Designing a nanobody against ribosomal protein uL23

The target is large ribosomal subunit protein uL23 from Staphylococcus aureus.

Target sequence: MEARDILKRPVITEKSSEAMAEDKYTFDVDTRVNKTQVKMAVEEIFNVKVASVNIMNYKPKKKRMGRYQGYTNKRRKAIVTLKEGSIDLFN

Starting nanobody, numbered sequentially along the chain: QLQLVESGGGLVQAGGSMRLSCAASGTGPIALAGWHRQAPGKQRELVAKIIRDRTTYDDSVKGRFTISRDNTKNTVYLQMNSLKVEDTAVYYCAAIVDDYNYPPYWGQGTQVTVSS

A model of the two together, with the target as the first chain:
Amino acid sequence: MEARDILKRPVITEKSSEAMAEDKYTFDVDTRVNKTQVKMAVEEIFNVKVASVNIMNYKPKKKRMGRYQGYTNKRRKAIVTLKEGSIDLFN
Amino acid sequence: QLQLVESGGGLVQAGGSMRLSCAASGTGPIALAGWHRQAPGKQRELVAKIIRDRTTYDDSVKGRFTISRDNTKNTVYLQMNSLKVEDTAVYYCAAIVDDYNYPPYWGQGTQVTVSS
Repeated sequence: MEARDILKRPVITEKSSEAMAEDKYTFDVDTRVNKTQVKMAVEEIFNVKVASVNIMNYKPKKKRMGRYQGYTNKRRKAIVTLKEGSIDLFN
Repeated sequence: QLQLVESGGGLVQAGGSMRLSCAASGTGPIALAGWHRQAPGKQRELVAKIIRDRTTYDDSVKGRFTISRDNTKNTVYLQMNSLKVEDTAVYYCAAIVDDYNYPPYWGQGTQVTVSS
């Protein structure tokens, strides 16, 4: 699995943006990956050194699509704390 | 797919003001937007970025430039006041959306020329 398939997109909320000042970055990640895979992907893509990775799993939720009821997709997020470097999300 | 179109550039005298606009067309809300600039012979540099309501500025433009956005028009602005000849550059809009994980979208650029 390529590093870009592991890291889907940055998650940018009020809390995650505040965390960036403490070198913490939140990403949506592939639902099948572990902490080690996320660490390696972040270090490869951004040329940084990762101190820790915390994984969060989000259950599918019911949603309404007109008269049809379905589920949102399963989500996995990772909070990545850096020990060296910084991440430029525009690169 | 998101498309970004910059506008508002042109010629302005030193000390003057100019407002750049970056209109996003396509689907999905913009999560992070920024303005970059590239002067002749220099590397492209981040000028300002906005994440929700949080703004960040390069030291060279603090107090003179303001980044903002209009959610109803899906547009990001850069208000440039007290312009200096050193601000002369091509200005690029960039954005990251929640439904896209890499790379950020970039506009084509708009020339800003500040004359003495």

All structures here are model-generated, and all binding effects are predicted by scoring them rather than measured.

What happens with glutamate in place of Asn101, in the binder's CDR3 loop? The predicted effect is neutral. The replacement adds a negative charge, but the nanobody has no reliable placement on the target before or after. The starting design remains the running best.

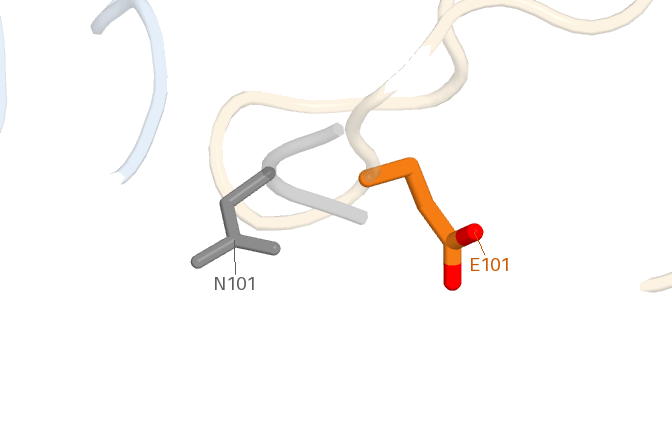
Glutamate (orange) in place of binder Asn101 (gray), with no target residue, blue in these close-ups, near enough to draw. The close-ups each come from a single predicted structure, whose polar contacts are dashed; only those that persist from model to model count as bonds in the text.

How does the binder fare with glutamine in place of Asn101 and aspartate in place of Pro104? This design is inferior by the score and is dropped. Losing proline may loosen CDR3, though there is no trustworthy bound structure to check that against.

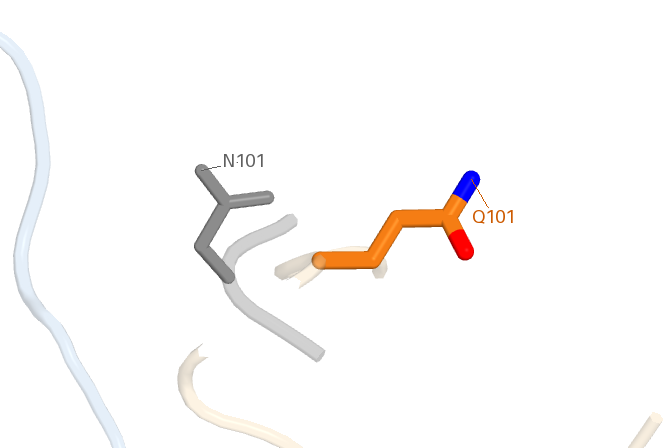
Glutamine in place of binder Asn101, with no target residue close by.

What about serine in place of Ala95 and aspartate in place of Asn101? The predicted effect is negative, so neither stays. Both make CDR3 more polar, but the binder's position is still uncertain, and contacts cannot explain the loss.

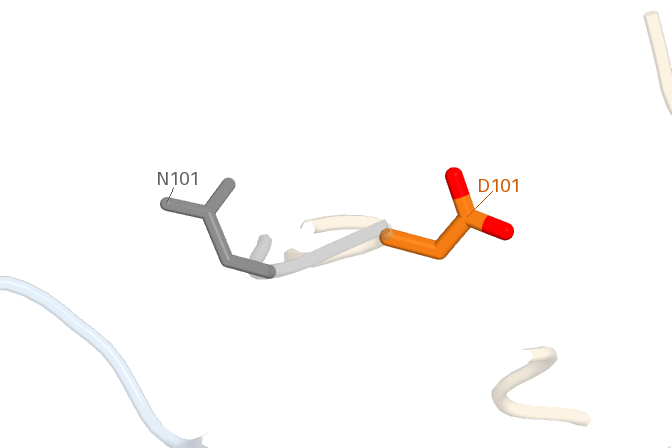
Aspartate in place of binder Asn101, with no target residue within drawing range.

What comes of phenylalanine in place of Ala31 in CDR1, with glutamate in place of Arg54 in CDR2? The pair is predicted to destabilize the complex and is discarded. One replacement adds bulk and the other reverses a charge; with the docking unresolved, either could be responsible.

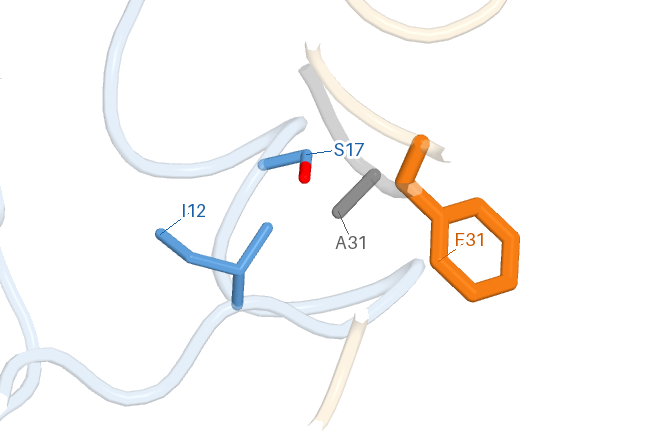
Phenylalanine in place of binder Ala31, shown with target Ile12 and Ser17.

How do the same loops respond to tyrosine in place of Leu32 and threonine in place of Arg54? By the score, the design is inferior to the starting sequence, which stays. A branched hydrocarbon becomes a larger ring and a positive charge disappears, but no dependable interface emerges to show which matters.

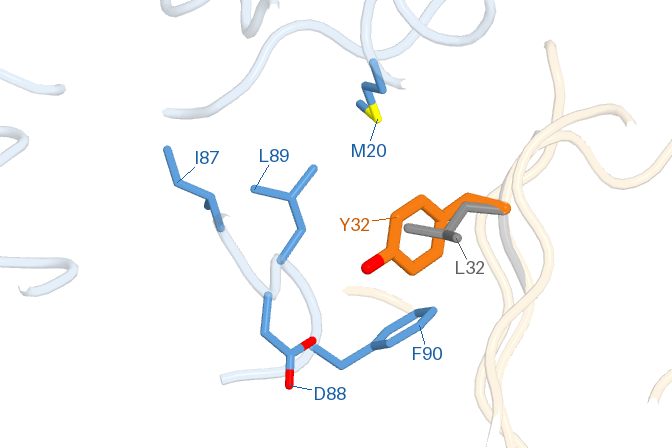
Tyrosine in place of binder Leu32, with target Met20, Ile87, Asp88, Leu89 and Phe90.

What do threonine in place of Val97 and serine in place of Pro104 do? They leave the score about level and are not kept. With these small hydroxyl-bearing side chains in CDR3, the binding geometry remains undefined.

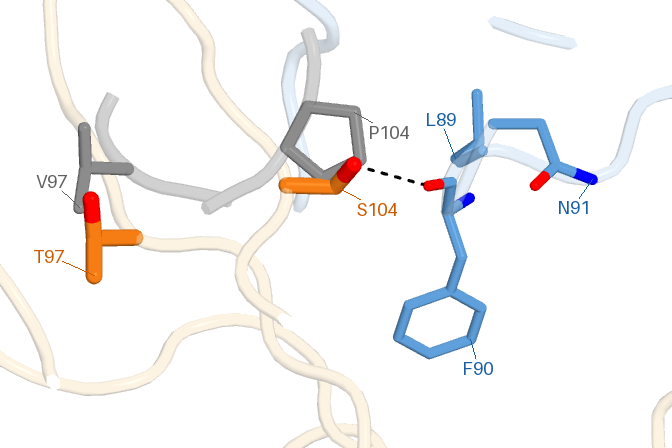
Threonine in place of binder Val97 and serine in place of Pro104, with target Leu89, Phe90 and Asn91.

What follows from methionine in place of Tyr102? Predicted stability hardly changes, and the running best stands. Exchanging this CDR3 ring for a flexible, nonpolar chain does not settle where the nanobody sits.

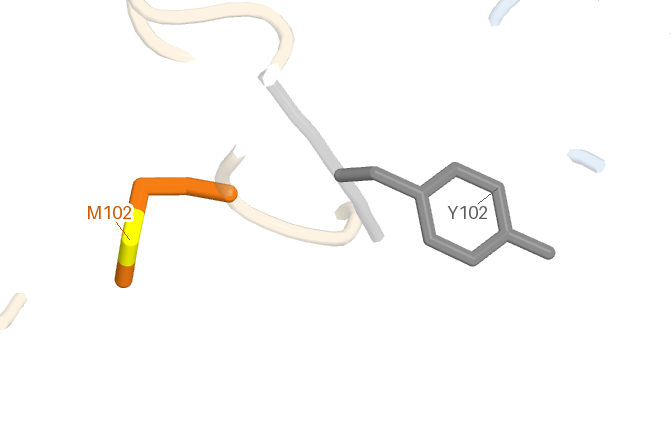
Methionine in place of binder Tyr102, with no target residue near enough to show.

What is the effect of glutamate in place of Ile51 in CDR2 and alanine in place of Asp99 in CDR3? Together they are predicted to destabilize the complex, and both are set aside. One loop gains an acid while the other loses one, but without a credible placement the cause stays unknown.

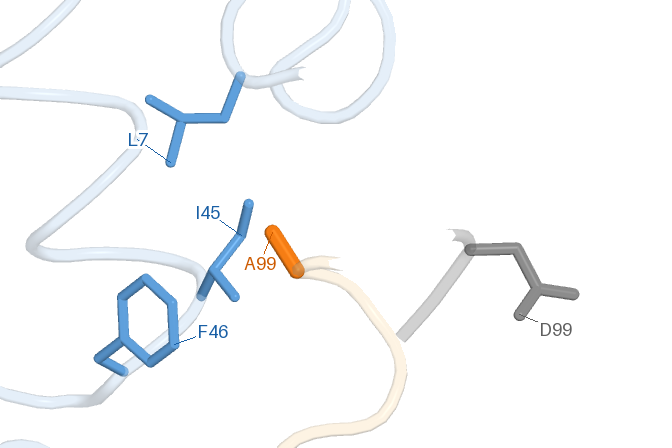
Alanine in place of binder Asp99, with target Leu7, Ile45 and Phe46.

And aspartate in place of Tyr100, also in CDR3? The design is roughly equal by the score and is not adopted. A short acid differs greatly from an aromatic ring, but with neither version reliably docked, the tie says little about this position.

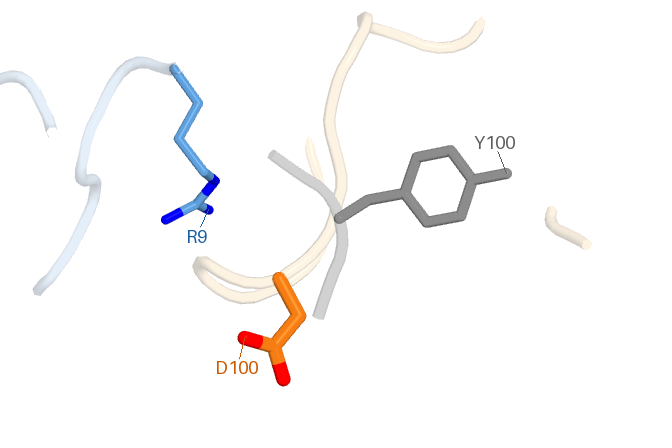
Aspartate in place of binder Tyr100, beside target Arg9.

How does CDR2 take serine in place of Ile51 and tyrosine in place of Arg52? The pair is predicted to stabilize the complex, and this design becomes the running best. The nanobody now has a definite placement: its Ser51 hydrogen-bonds to target Ser17, and its Tyr52 rests against target Thr13 and Glu14. A small hydroxyl can pair with another at close range, while a flat ring offers a broad packing surface. Both may contribute, since they arrive together.

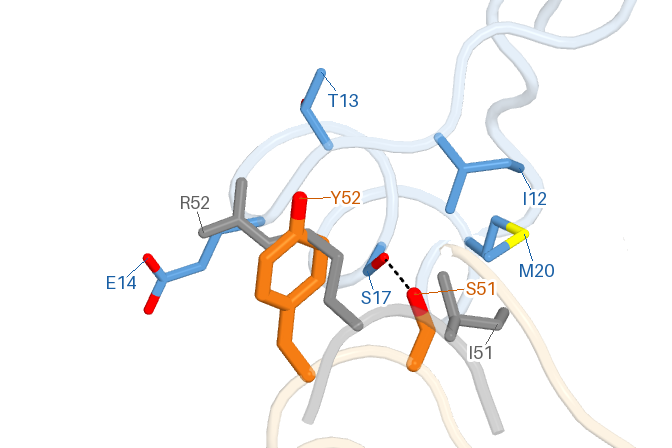
Serine in place of binder Ile51 and tyrosine in place of Arg52, with target Ile12, Thr13, Glu14, Ser17 and Met20.

What happens with arginine in place of Tyr52 and, in CDR3, tryptophan in place of Ala94? The predicted effect is strongly negative, so the running best is unchanged. Beforehand, binder Tyr52 lies against target Thr13 and Glu14, and binder Ala94 against target Phe90; afterward the placement is uncertain again. Tryptophan may be too large for a space that fits a methyl group, but losing the tyrosine could also account for the drop.

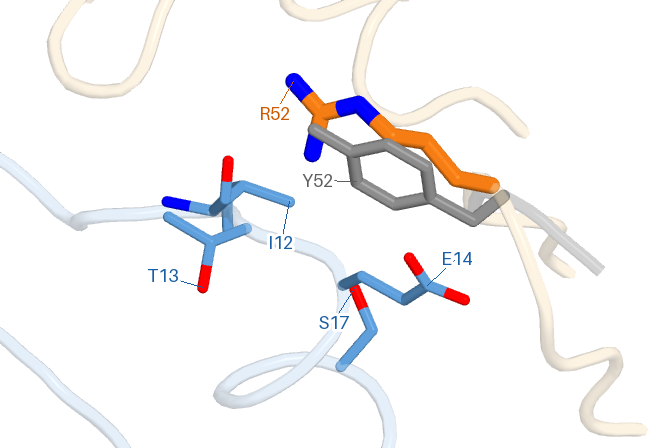
Arginine in place of binder Tyr52, overlaid on the earlier complex with target Ile12, Thr13, Glu14 and Ser17.

What about serine in place of Thr56 in CDR2, together with methionine in place of Tyr102? This design is superior by the score, and both replacements are carried forward. Neither position keeps a consistent contact with the target before or after, so contacts do not explain the gain. Methionine alone makes little difference in the starting design, but that is a different background and cannot apportion the credit here.

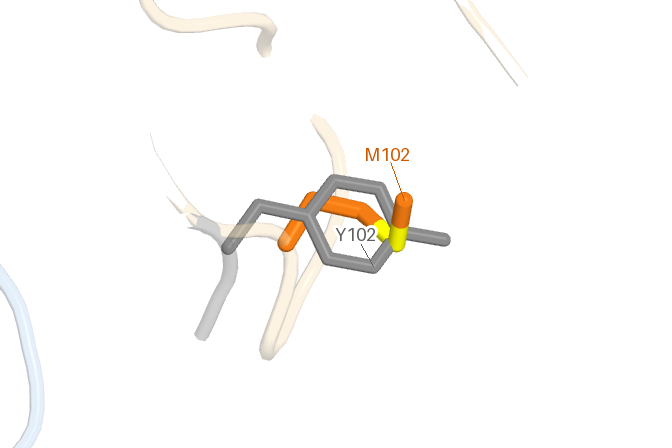
Methionine in place of binder Tyr102, with no target residue nearby.

What comes of tyrosine in place of both Ser51 and Arg54? The design is far inferior by the score and is dropped. Binder Tyr51 presses against target Ser17 and Met20, but the hydrogen bond to Ser17 is gone. Binder Tyr54 meets target Ser17 and Glu18, where arginine meets Glu18 and Ala21. The rings may crowd CDR2, and they remove both a hydrogen bond and a positive charge beside an acid.

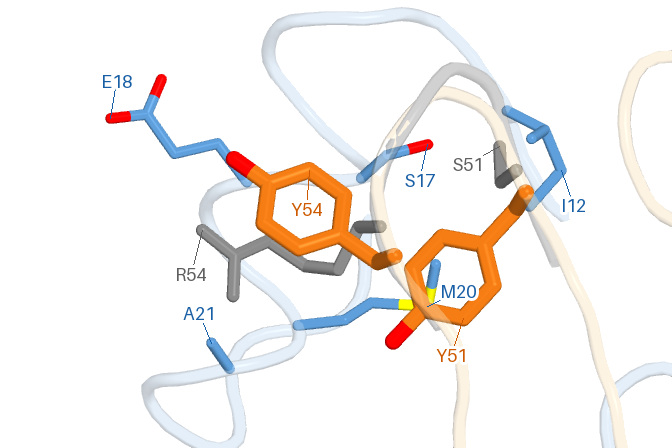
Tyrosines in place of binder Ser51 and Arg54, with target Ile12, Ser17, Glu18, Met20 and Ala21.

How does CDR3 respond to arginine in place of Pro103? The predicted effect is positive, giving a new running best. Neither residue holds a lasting contact with the target, but the neighbors shift. Binder Met102 now packs against target Arg9, Pro10 and Ile12, while binder Tyr100 gives up its packing against Arg9. Removing proline's backbone constraint plausibly lets the loop bring methionine onto this largely nonpolar patch.

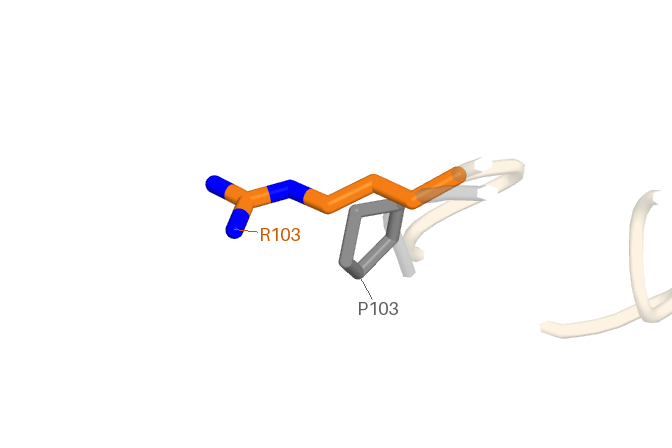
Arginine in place of binder Pro103, with no target residue close enough to draw.

What do isoleucine in place of Ser51 and arginine in place of Tyr52 do? Restoring these starting residues is predicted to destabilize the complex greatly, and neither is kept. Isoleucine touches target Ser17 and Met20 but has no hydroxyl for the hydrogen bond. Arginine lies against target Glu14 and forms a salt bridge with it, yet loses Thr13, and binder Arg54 comes away from target Ser17. The new charge pair apparently cannot make up for the lost fit.

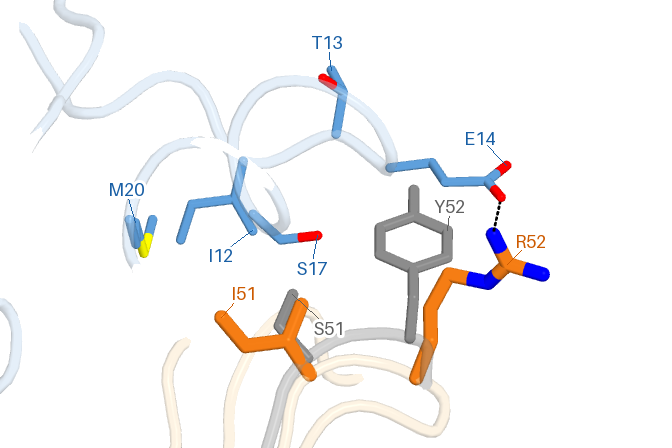
Isoleucine in place of binder Ser51 and arginine in place of Tyr52, with target Ile12, Thr13, Glu14, Ser17 and Met20.

And valine in place of Ser51, with tyrosine in place of Met102? By the score this design is much inferior, so the running best stands. Valine sits against target Ser17 without a hydrogen bond. Tyrosine keeps methionine's contact with target Arg9 but not those with Pro10 and Ile12, and binder Tyr100 loses its backbone hydrogen bond to Arg9. A rigid ring may follow this surface less well than a flexible chain, though either replacement could dominate.

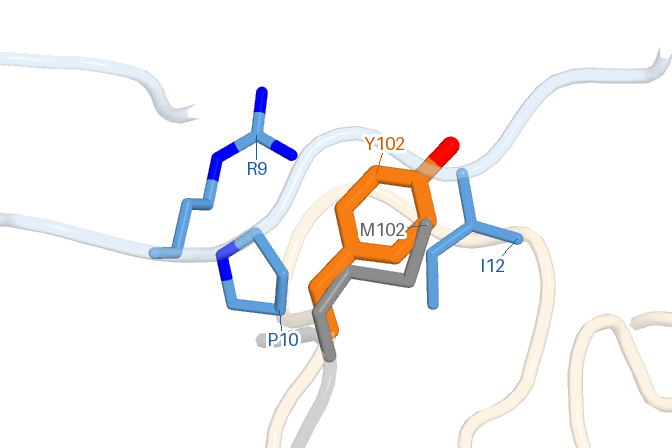
Tyrosine in place of binder Met102, with target Arg9, Pro10 and Ile12.

What follows from asparagine in place of Leu32 and lysine in place of Tyr52? The predicted effect is large and negative, and the design is discarded. In the running best, binder Leu32 nestles among target Ile12, Leu89 and Phe90, and binder Tyr52 covers target Thr13 and Glu14. With the replacements, no reliable docking remains. A polar amide probably suits that hydrophobic cluster poorly, but its cost cannot be separated from that of losing the ring.

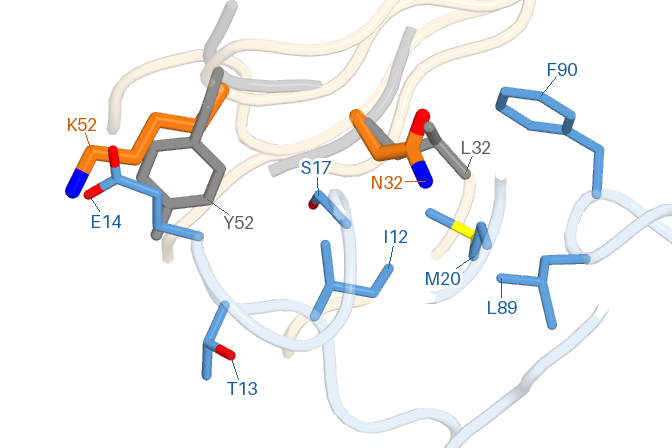
Asparagine in place of binder Leu32 and lysine in place of Tyr52, overlaid on the earlier complex with target Ile12, Thr13, Glu14, Ser17, Met20, Leu89 and Phe90.

How does the binder fare with proline in place of Val97 and glutamate in place of Asn101? These CDR3 replacements are predicted to stabilize the complex, and both join the running best. Before and after, position 97 has no persistent target contact and position 101 only grazes target Arg9. Binder Tyr100, however, gains a hydrogen bond and packing with Arg9, while binder Met102 lets go of it. Proline may shape the loop favorably, and glutamate may complement the nearby positive charge, but neither is tested alone in this background.

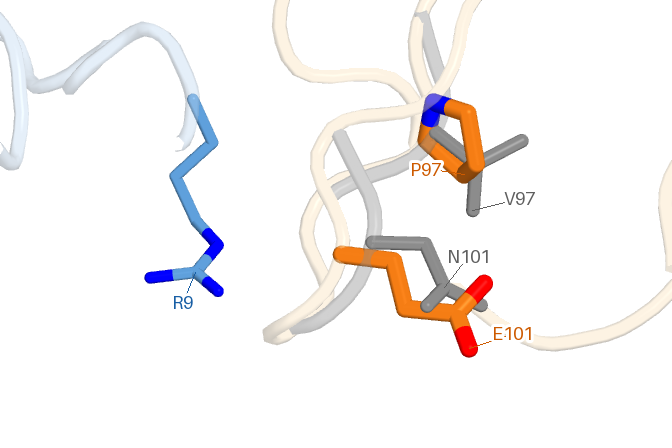
Proline in place of binder Val97 and glutamate in place of Asn101, with target Arg9.

What does arginine in place of Tyr52 do on its own? It is predicted to destabilize the complex sharply, so tyrosine stays. Where the ring packs against target Thr13 and Glu14, arginine merely brushes Glu14. Elsewhere, binder Tyr100 loses a hydrogen bond to target Arg9, although binder Met102 regains contact with Arg9 and framework Trp106 gains a hydrogen bond to the backbone of target Phe90. This design isolates position 52, and suggests that the ring's packing is worth more than a positive charge near Glu14.

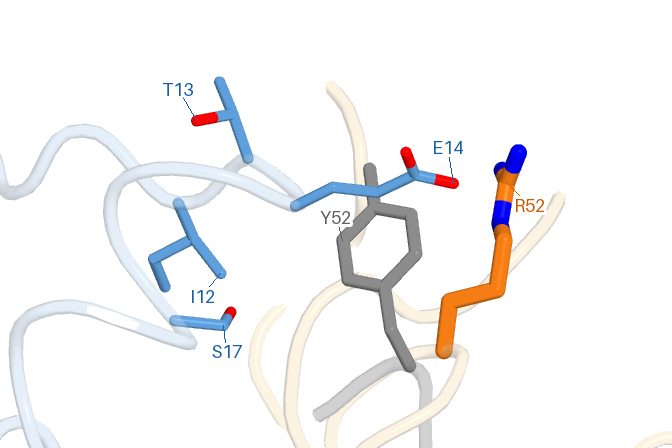
Arginine in place of binder Tyr52, with target Ile12, Thr13, Glu14 and Ser17.

The best design overall differs from the start by carrying Ser51, Tyr52, Ser56, Pro97, Glu101, Met102 and Arg103. It is far superior to the starting nanobody by the score, and its interface is predicted with confidence.

Final sequence: QLQLVESGGGLVQAGGSMRLSCAASGTGPIALAGWHRQAPGKQRELVAKISYDRTSYDDSVKGRFTISRDNTKNTVYLQMNSLKVEDTAVYYCAAIPDDYEMRPYWGQGTQVTVSS

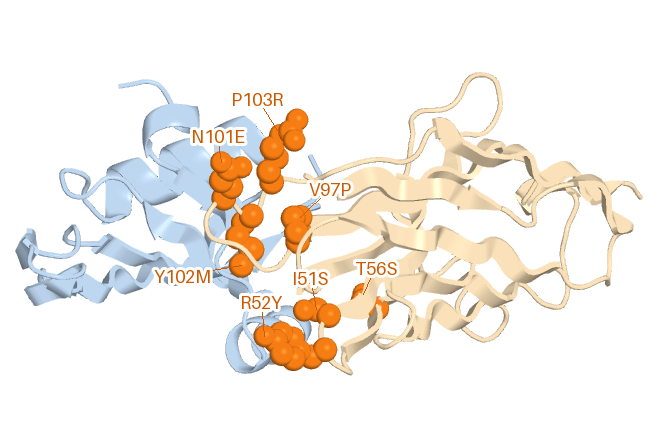
The whole final complex, with the target pale blue, the binder pale orange and the side chains that differ from the start as orange spheres.

The predictions favor a binder that covers the target's Ile12, Leu89 and Phe90 with nonpolar side chains. Binder Leu32 and Ile96 reach across this cluster, Ala31 meets target Ile12, and Ala94, Pro104 and the framework residues His36, Leu46 and Trp106 gather around target Phe90. His36 also hydrogen-bonds to target Asp88. None of these positions is varied alone, so their roles rest mainly on the modelled structure.

In CDR2, the predictions favor a small hydrogen-bonding side chain at 51 for target Ser17 and, most clearly, tyrosine at 52 against target Thr13 and Glu14, while binder Arg54 forms a salt bridge with target Glu18. In CDR3, they favor a loop that presents Tyr100 to target Arg9 and a flexible, nonpolar Met102 to target Pro10 and Ile12, apparently helped by residues that make little or no contact themselves. They argue most directly against arginine at 52. On the weaker evidence of paired replacements, they also discourage lysine there, bulky or nonpolar residues at 51, a polar residue at 32, a large one at 94, and giving up the arginine at 54.